A tryptophan, with its broad ring and hydrogen-bonding NH, sits on a strand of our target, a HicB-like antitoxin domain-containing protein. Our binder is a nanobody. Every structure here is a model, and every effect on binding is computed from those models rather than measured.

Here is the target: MRYQVKLKKTEEGYAVWCPTWPGCWSQGDTEEEALENIKDAIQAYLETLEELNQDAESYYVEVG

And here is the starting nanobody: QVQLVESGGGLVQAGGSLRLSCAASGNILDNKEYGWYRQTPGSQRELVATINYFAYIGAGNTNYVDSVKGRFTISGDNAKNTVYLQMSSLKPEDTAVYYCNLKEFDIETITLSSYWGQGTQVTVSS

In silico complex, binder last:
Amino acid sequence: MRYQVKLKKTEEGYAVWCPTWPGCWSQGDTEEEALENIKDAIQAYLETLEELNQDAESYYVEVG
Amino acid sequence: QVQLVESGGGLVQAGGSLRLSCAASGNILDNKEYGWYRQTPGSQRELVATINYFAYIGAGNTNYVDSVKGRFTISGDNAKNTVYLQMSSLKPEDTAVYYCNLKEFDIETITLSSYWGQGTQVTVSS
């Protein structure tokens, strides 16, 4: 599964986040570390969302 | 400014337990990652454990360095604005100064901030 992430170098390290889910973020001391860390964050984030949404019924809509 | 105050360090026999506390001046949720790091003289600080709080969903994701898996547990208590490191089965090589770190990410300004406590000494005797 491919996910788009954004990465920015800051003075405190590299910040990385998912533009689709801005609450899903991570960081690292290098680009490689940040990109590796966001993989774990995405997995955990999506698992949490799935659990939170289990009580609701699913519906499908077309956009566009 | 964020303030972090560590406590709970001390002298303990090998095989013993300690619980470190990191009291934060604000809430511990939303786009915050807390970490425990440790350092011995002559070495760089090394990561021990992290808890990453995602925005808007109140859940935290934890990670540990291999050498402490199964022995240490990081957790948070939102009511007390405190993050803990429960250390069990302590070994002499766990002797170090332990530091609490907070990293905050602000998506609106794309800013990463980092804050450190002053550290607490853990000494494990054989």

Numbering runs sequentially along each chain, without an antibody scheme. The starting nanobody can't be placed reliably on the target, so we can't say what its residues touch.

We begin with N52Q in CDR2 and T109V in CDR3. Here's the takeaway: predicted binding holds steady. Lengthening an amide and trading a hydroxyl for a methyl leave the placement uncertain, and we keep neither.

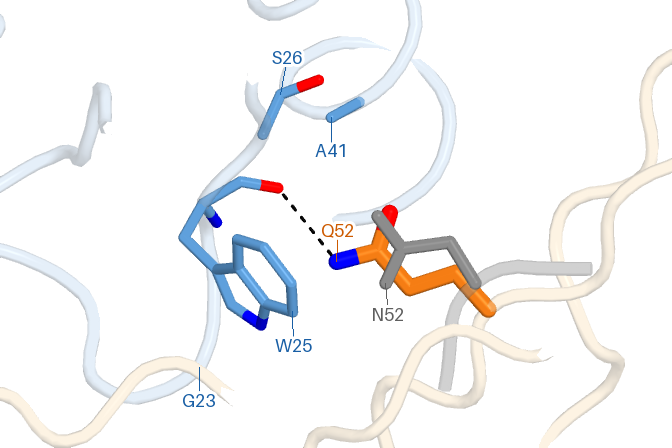
N52Q, with the old side chain gray, the new one orange, and target Gly23, Trp25, Ser26 and Ala41 blue. Dashes in these pictures mark polar contacts in a single prediction; the text goes by what most predictions agree on, which may be fewer bonds.

Let's talk about N52F, which makes that same asparagine aromatic. It hardly changes predicted binding. The new ring does rest against target Trp25, but that contact apparently isn't enough, so asparagine stays.

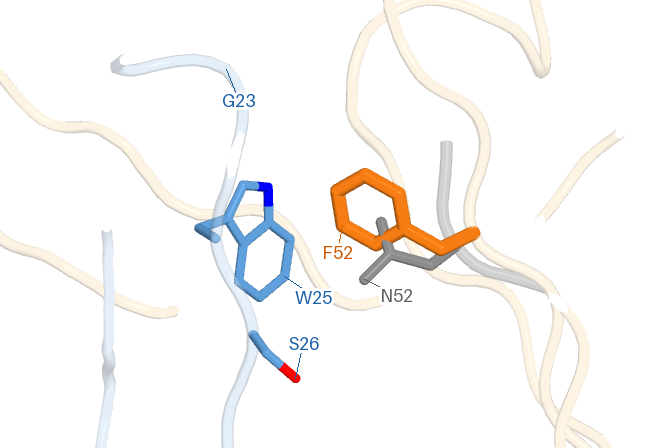
N52F with target Gly23, Trp25 and Ser26.

Next, I107K and L112Q make two hydrophobic CDR3 residues polar. Of the running best and this candidate, the better predicted binder is the running best. No clear interface emerges, though the loop may need the nonpolar surface it gives up.

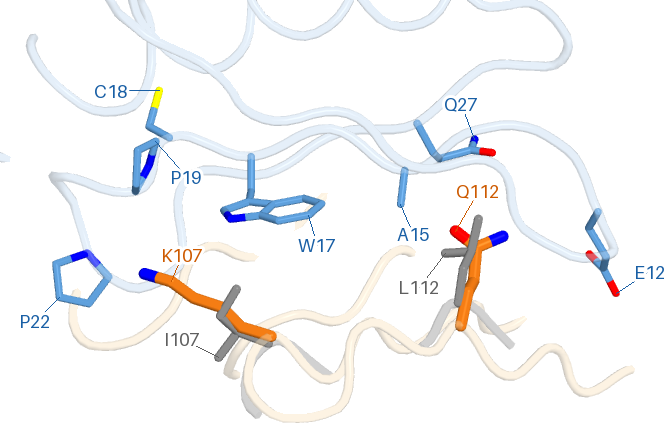
I107K and L112Q with target Glu12, Ala15 and Trp17.

A55T adds a branch and a hydroxyl in CDR2. The computed binding verdict: steady. The placement remains unsettled, and we keep alanine.

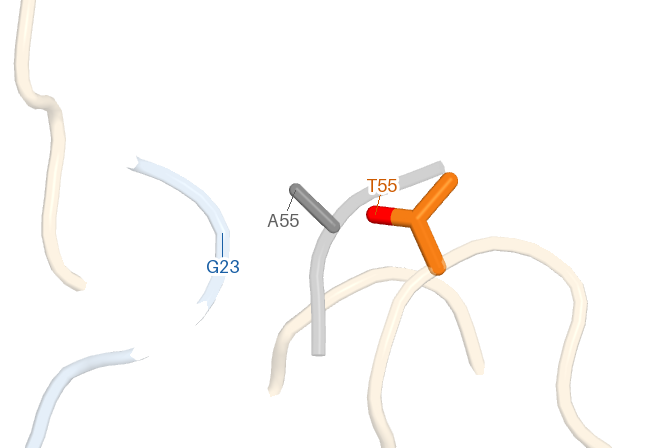
A55T with target Gly23.

L112Y replaces the CDR3 leucine with tyrosine. Here's the takeaway: predicted binding deteriorates. We have no dependable contacts to explain it, but a large, rigid ring may fit poorly here.

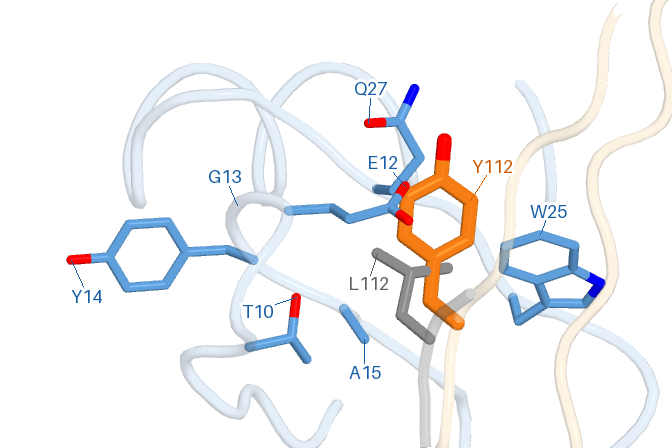
L112Y with target Glu12, Ala15 and Trp25.

Let's talk about F54Q, which trades a CDR2 ring for an amide. It leaves modelled binding about where it was. With the placement still unresolved, we learn little about that ring, which stays.

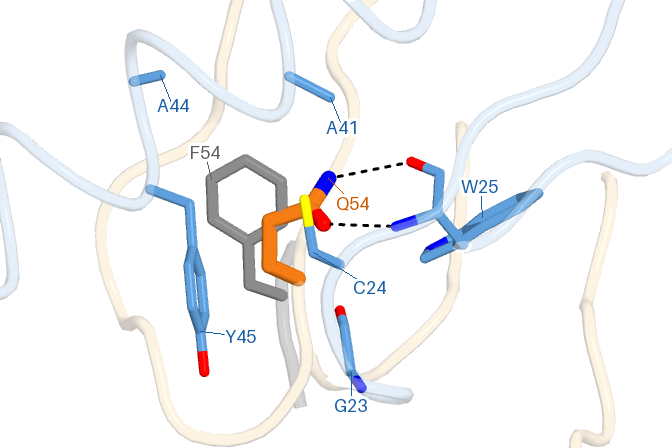
F54Q with target Ala41, Ala44 and Tyr45.

N31D puts a negative charge in CDR1, while S113R puts a positive one in CDR3. Between the running best and this candidate, neither is predicted to bind better. The charges bring no definite interface, and we drop both.

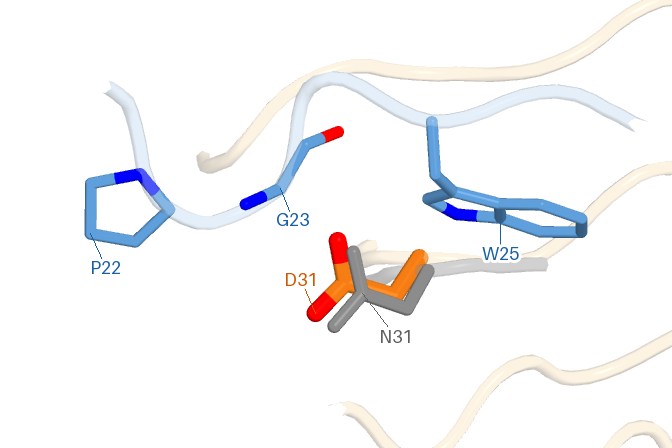
N31D with target Pro22, Gly23 and Trp25.

In CDR3, F105M removes a ring and L112T introduces a short, polar side chain. The predicted binding verdict: worsened. Lost hydrophobic surface is a plausible cause, but we have no reliable contacts and can't separate the mutations.

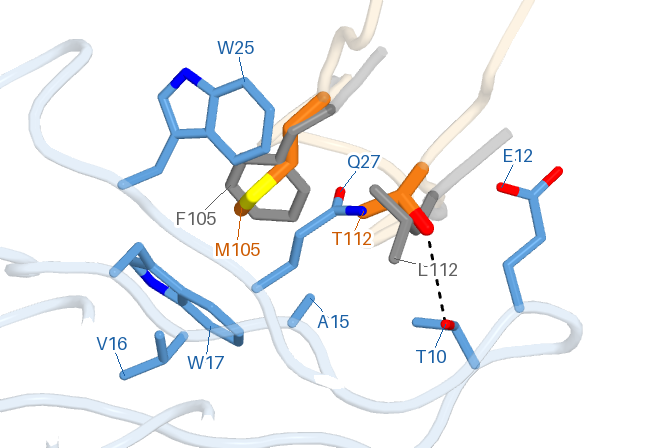
F105M and L112T with target Ala15, Trp17 and Trp25.

N52Q returns, now with K103R, which preserves a positive charge in CDR3. The takeaway: computed binding holds steady. These conservative swaps leave the placement in doubt, and the starting design remains the running best.

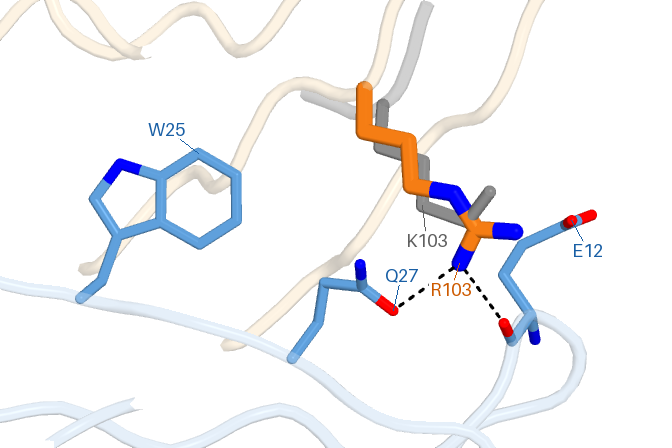
K103R with target Glu12, Trp25 and Gln27.

Let's talk about E33Y, which turns a CDR1 glutamate into tyrosine. It helps predicted binding, and we carry it forward. We now have an interface to read, with the tyrosine lying against target Trp25 and Gln27. An uncharged side chain probably suits this patch better than a carboxylate, which is costly to take out of water.

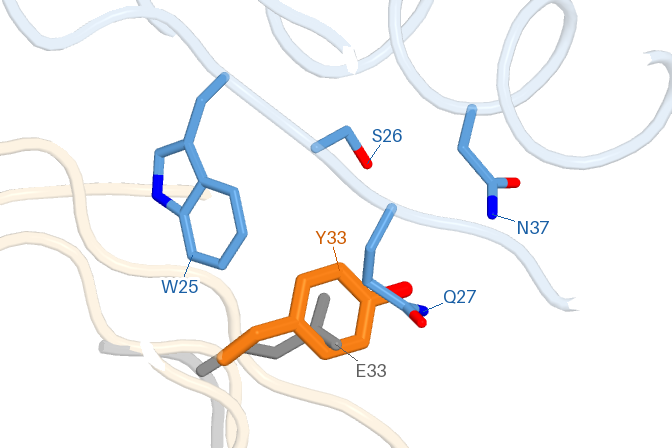
E33Y with target Trp25, Ser26 and Gln27.

Now consider K103N and S114Y in CDR3, where the lysine touches target Gln27 and the serine touches target Glu12. Of the two designs, the running best is predicted to bind far better. The candidate no longer settles convincingly on the target. Losing the lysine's reach and charge could be responsible, as could crowding by the tyrosine.

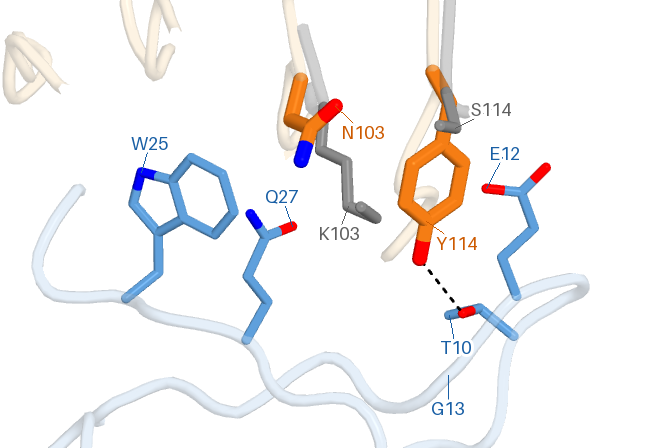
K103N and S114Y with target Glu12 and Gln27.

I110L moves a branch on a CDR3 side chain that lies against target Lys8 and Trp17. The modelled binding verdict: steady. Leucine keeps both contacts and adds a hydrogen bond from its backbone to that lysine. Either isomer seems to cover the patch, and isoleucine stays.

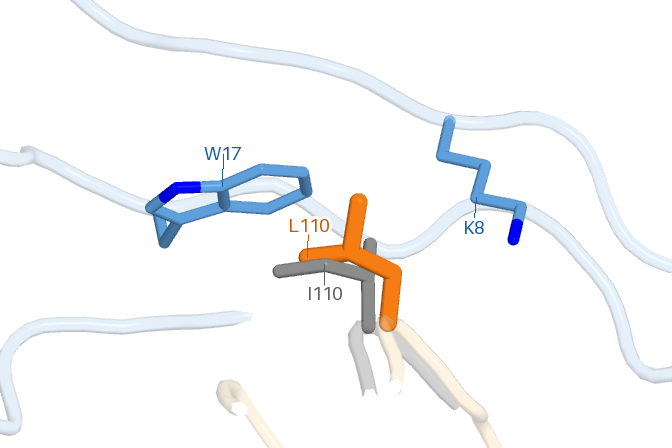
I110L with target Lys8 and Trp17.

Y33I replaces the CDR1 tyrosine that meets target Trp25 and Gln27. Here's the takeaway: predicted binding deteriorates. Isoleucine touches target Trp25 and Ser26. Binder Asn31 trades packing for a hydrogen bond to that tryptophan, while binder Asn52 and Tyr53 lose their hydrogen bonds to it. A branched, wholly nonpolar side chain may disturb how CDR2 meets the strand.

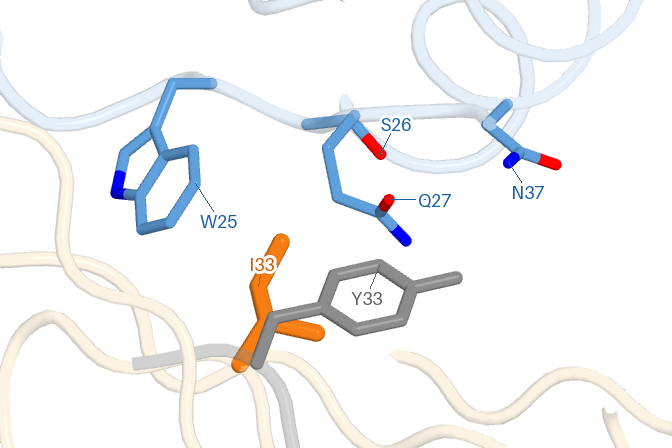
Y33I with target Trp25, Ser26 and Gln27.

Let's talk about Y56W and I57T in CDR2. The tyrosine covers target Pro22 and Gly23, and the isoleucine meets Tyr45, Thr48 and Leu52 on a target helix. The pair hurts predicted binding. The new tryptophan shifts to the helix, touching target Leu49 and hydrogen-bonding to target Tyr45, while threonine retains only target Thr48. Binder Phe54 also loses target Gly23. The new contacts seemingly can't repay the packing lost on loop and helix.

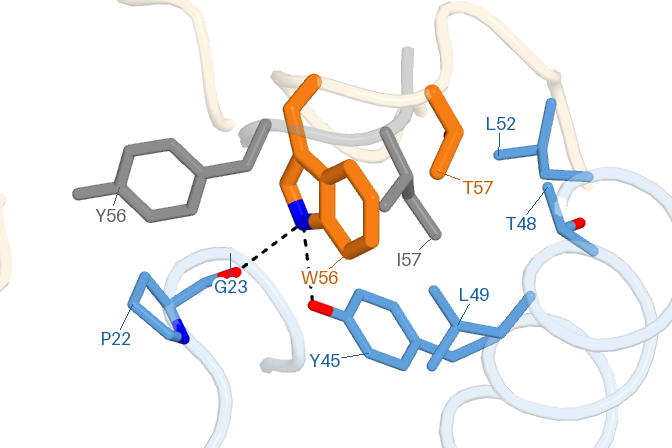
Y56W and I57T with target Pro22, Tyr45, Thr48 and Leu49.

N31M and L112M put methionines in CDR1 and CDR3. The asparagine touches target Trp25, and the leucine touches target Thr10, Glu12, Gly13 and Trp25. Of the running best and this candidate, the better predicted binder is the candidate, so both mutations stay. Binder Met31 adds target Gly23 to the old contact, and binder Met112 adds target Ala15 and Gln27. Binder Ala55 gains a backbone-to-backbone hydrogen bond with target Gly23, which binder Phe54 leaves, and binder Lys103 hydrogen-bonds to the target's Gln27 and Glu12 backbone. Flexible, nonpolar chains may mould to this surface, though we can't credit either alone.

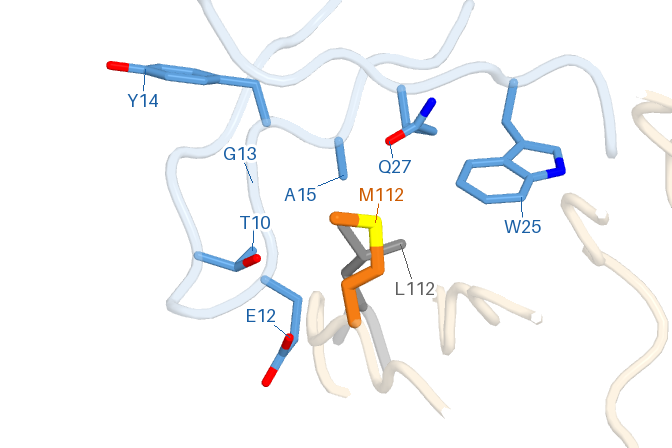
L112M with target Glu12, Ala15, Trp25 and Gln27.

Y33S shrinks the CDR1 tyrosine resting on target Trp25 and Gln27, and A59G removes a CDR2 methyl touching target Thr48. The predicted binding verdict: improved, and we keep both. Serine holds the tyrosine's two partners, while glycine only grazes the threonine. In the binder's framework, Tyr37 gains a hydrogen bond to target Asp29, and Asn61 reaches target Ala41. Binder Met112 exchanges target Gln27 for Tyr14, and binder Lys103 loses its two recent hydrogen bonds. Smaller side chains may let the framework settle closer, and position 33 apparently needs no ring.

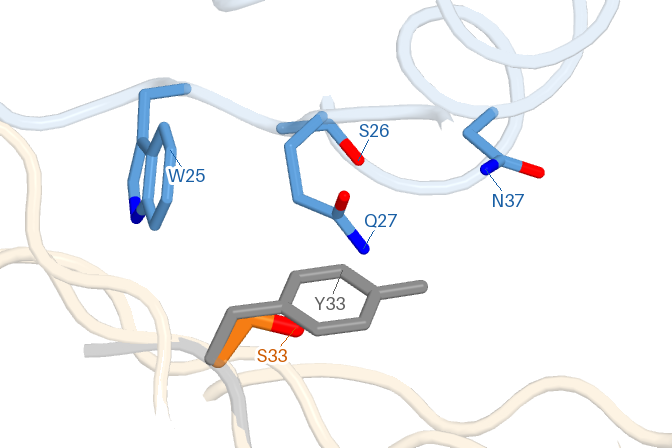
Y33S with target Trp25, Ser26 and Gln27.

That candidate is our overall best, carrying N31M, E33S, A59G and L112M. Its interface is modelled with confidence, and it is predicted to bind far better than the start.

Here is its sequence: QVQLVESGGGLVQAGGSLRLSCAASGNILDMKSYGWYRQTPGSQRELVATINYFAYIGGGNTNYVDSVKGRFTISGDNAKNTVYLQMSSLKPEDTAVYYCNLKEFDIETITMSSYWGQGTQVTVSS

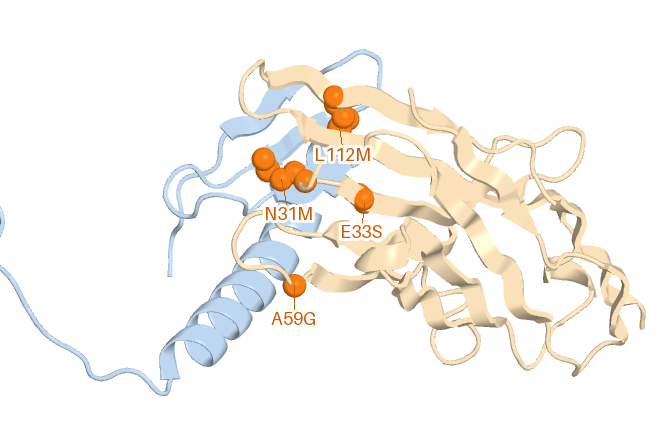
The final complex, with the target pale blue, the binder pale orange, and side chains that differ from the start as orange spheres.

So what does this target want? The predictions favor surrounding its Trp25, with packing from binder Met31, Ser33 and Phe105 and hydrogen bonds from binder Asn52 and the Tyr53 backbone. At binder position 33, they favor an uncharged, hydroxyl-bearing side chain.

They also favor hydrophobic cover nearby: binder Phe54 and Ile57 on the target helix, binder Tyr56 on the loop, and binder Ile107 and Ile110 on target Trp17, with leucine tolerated at 110. Binder position 112 seems to suit a flexible, nonpolar chain. For polar contacts, the best model keeps binder Lys103 in a salt bridge with target Asp29, supported by binder Tyr37, and the binder's small Ser114 beside target Glu12.

In the binder, the predictions argue against glutamate or isoleucine at 33 and tyrosine at 112. Less certainly, because those mutations come in pairs, they discourage polar replacements at 57, 107 and 112, and especially shortening 103 while enlarging 114.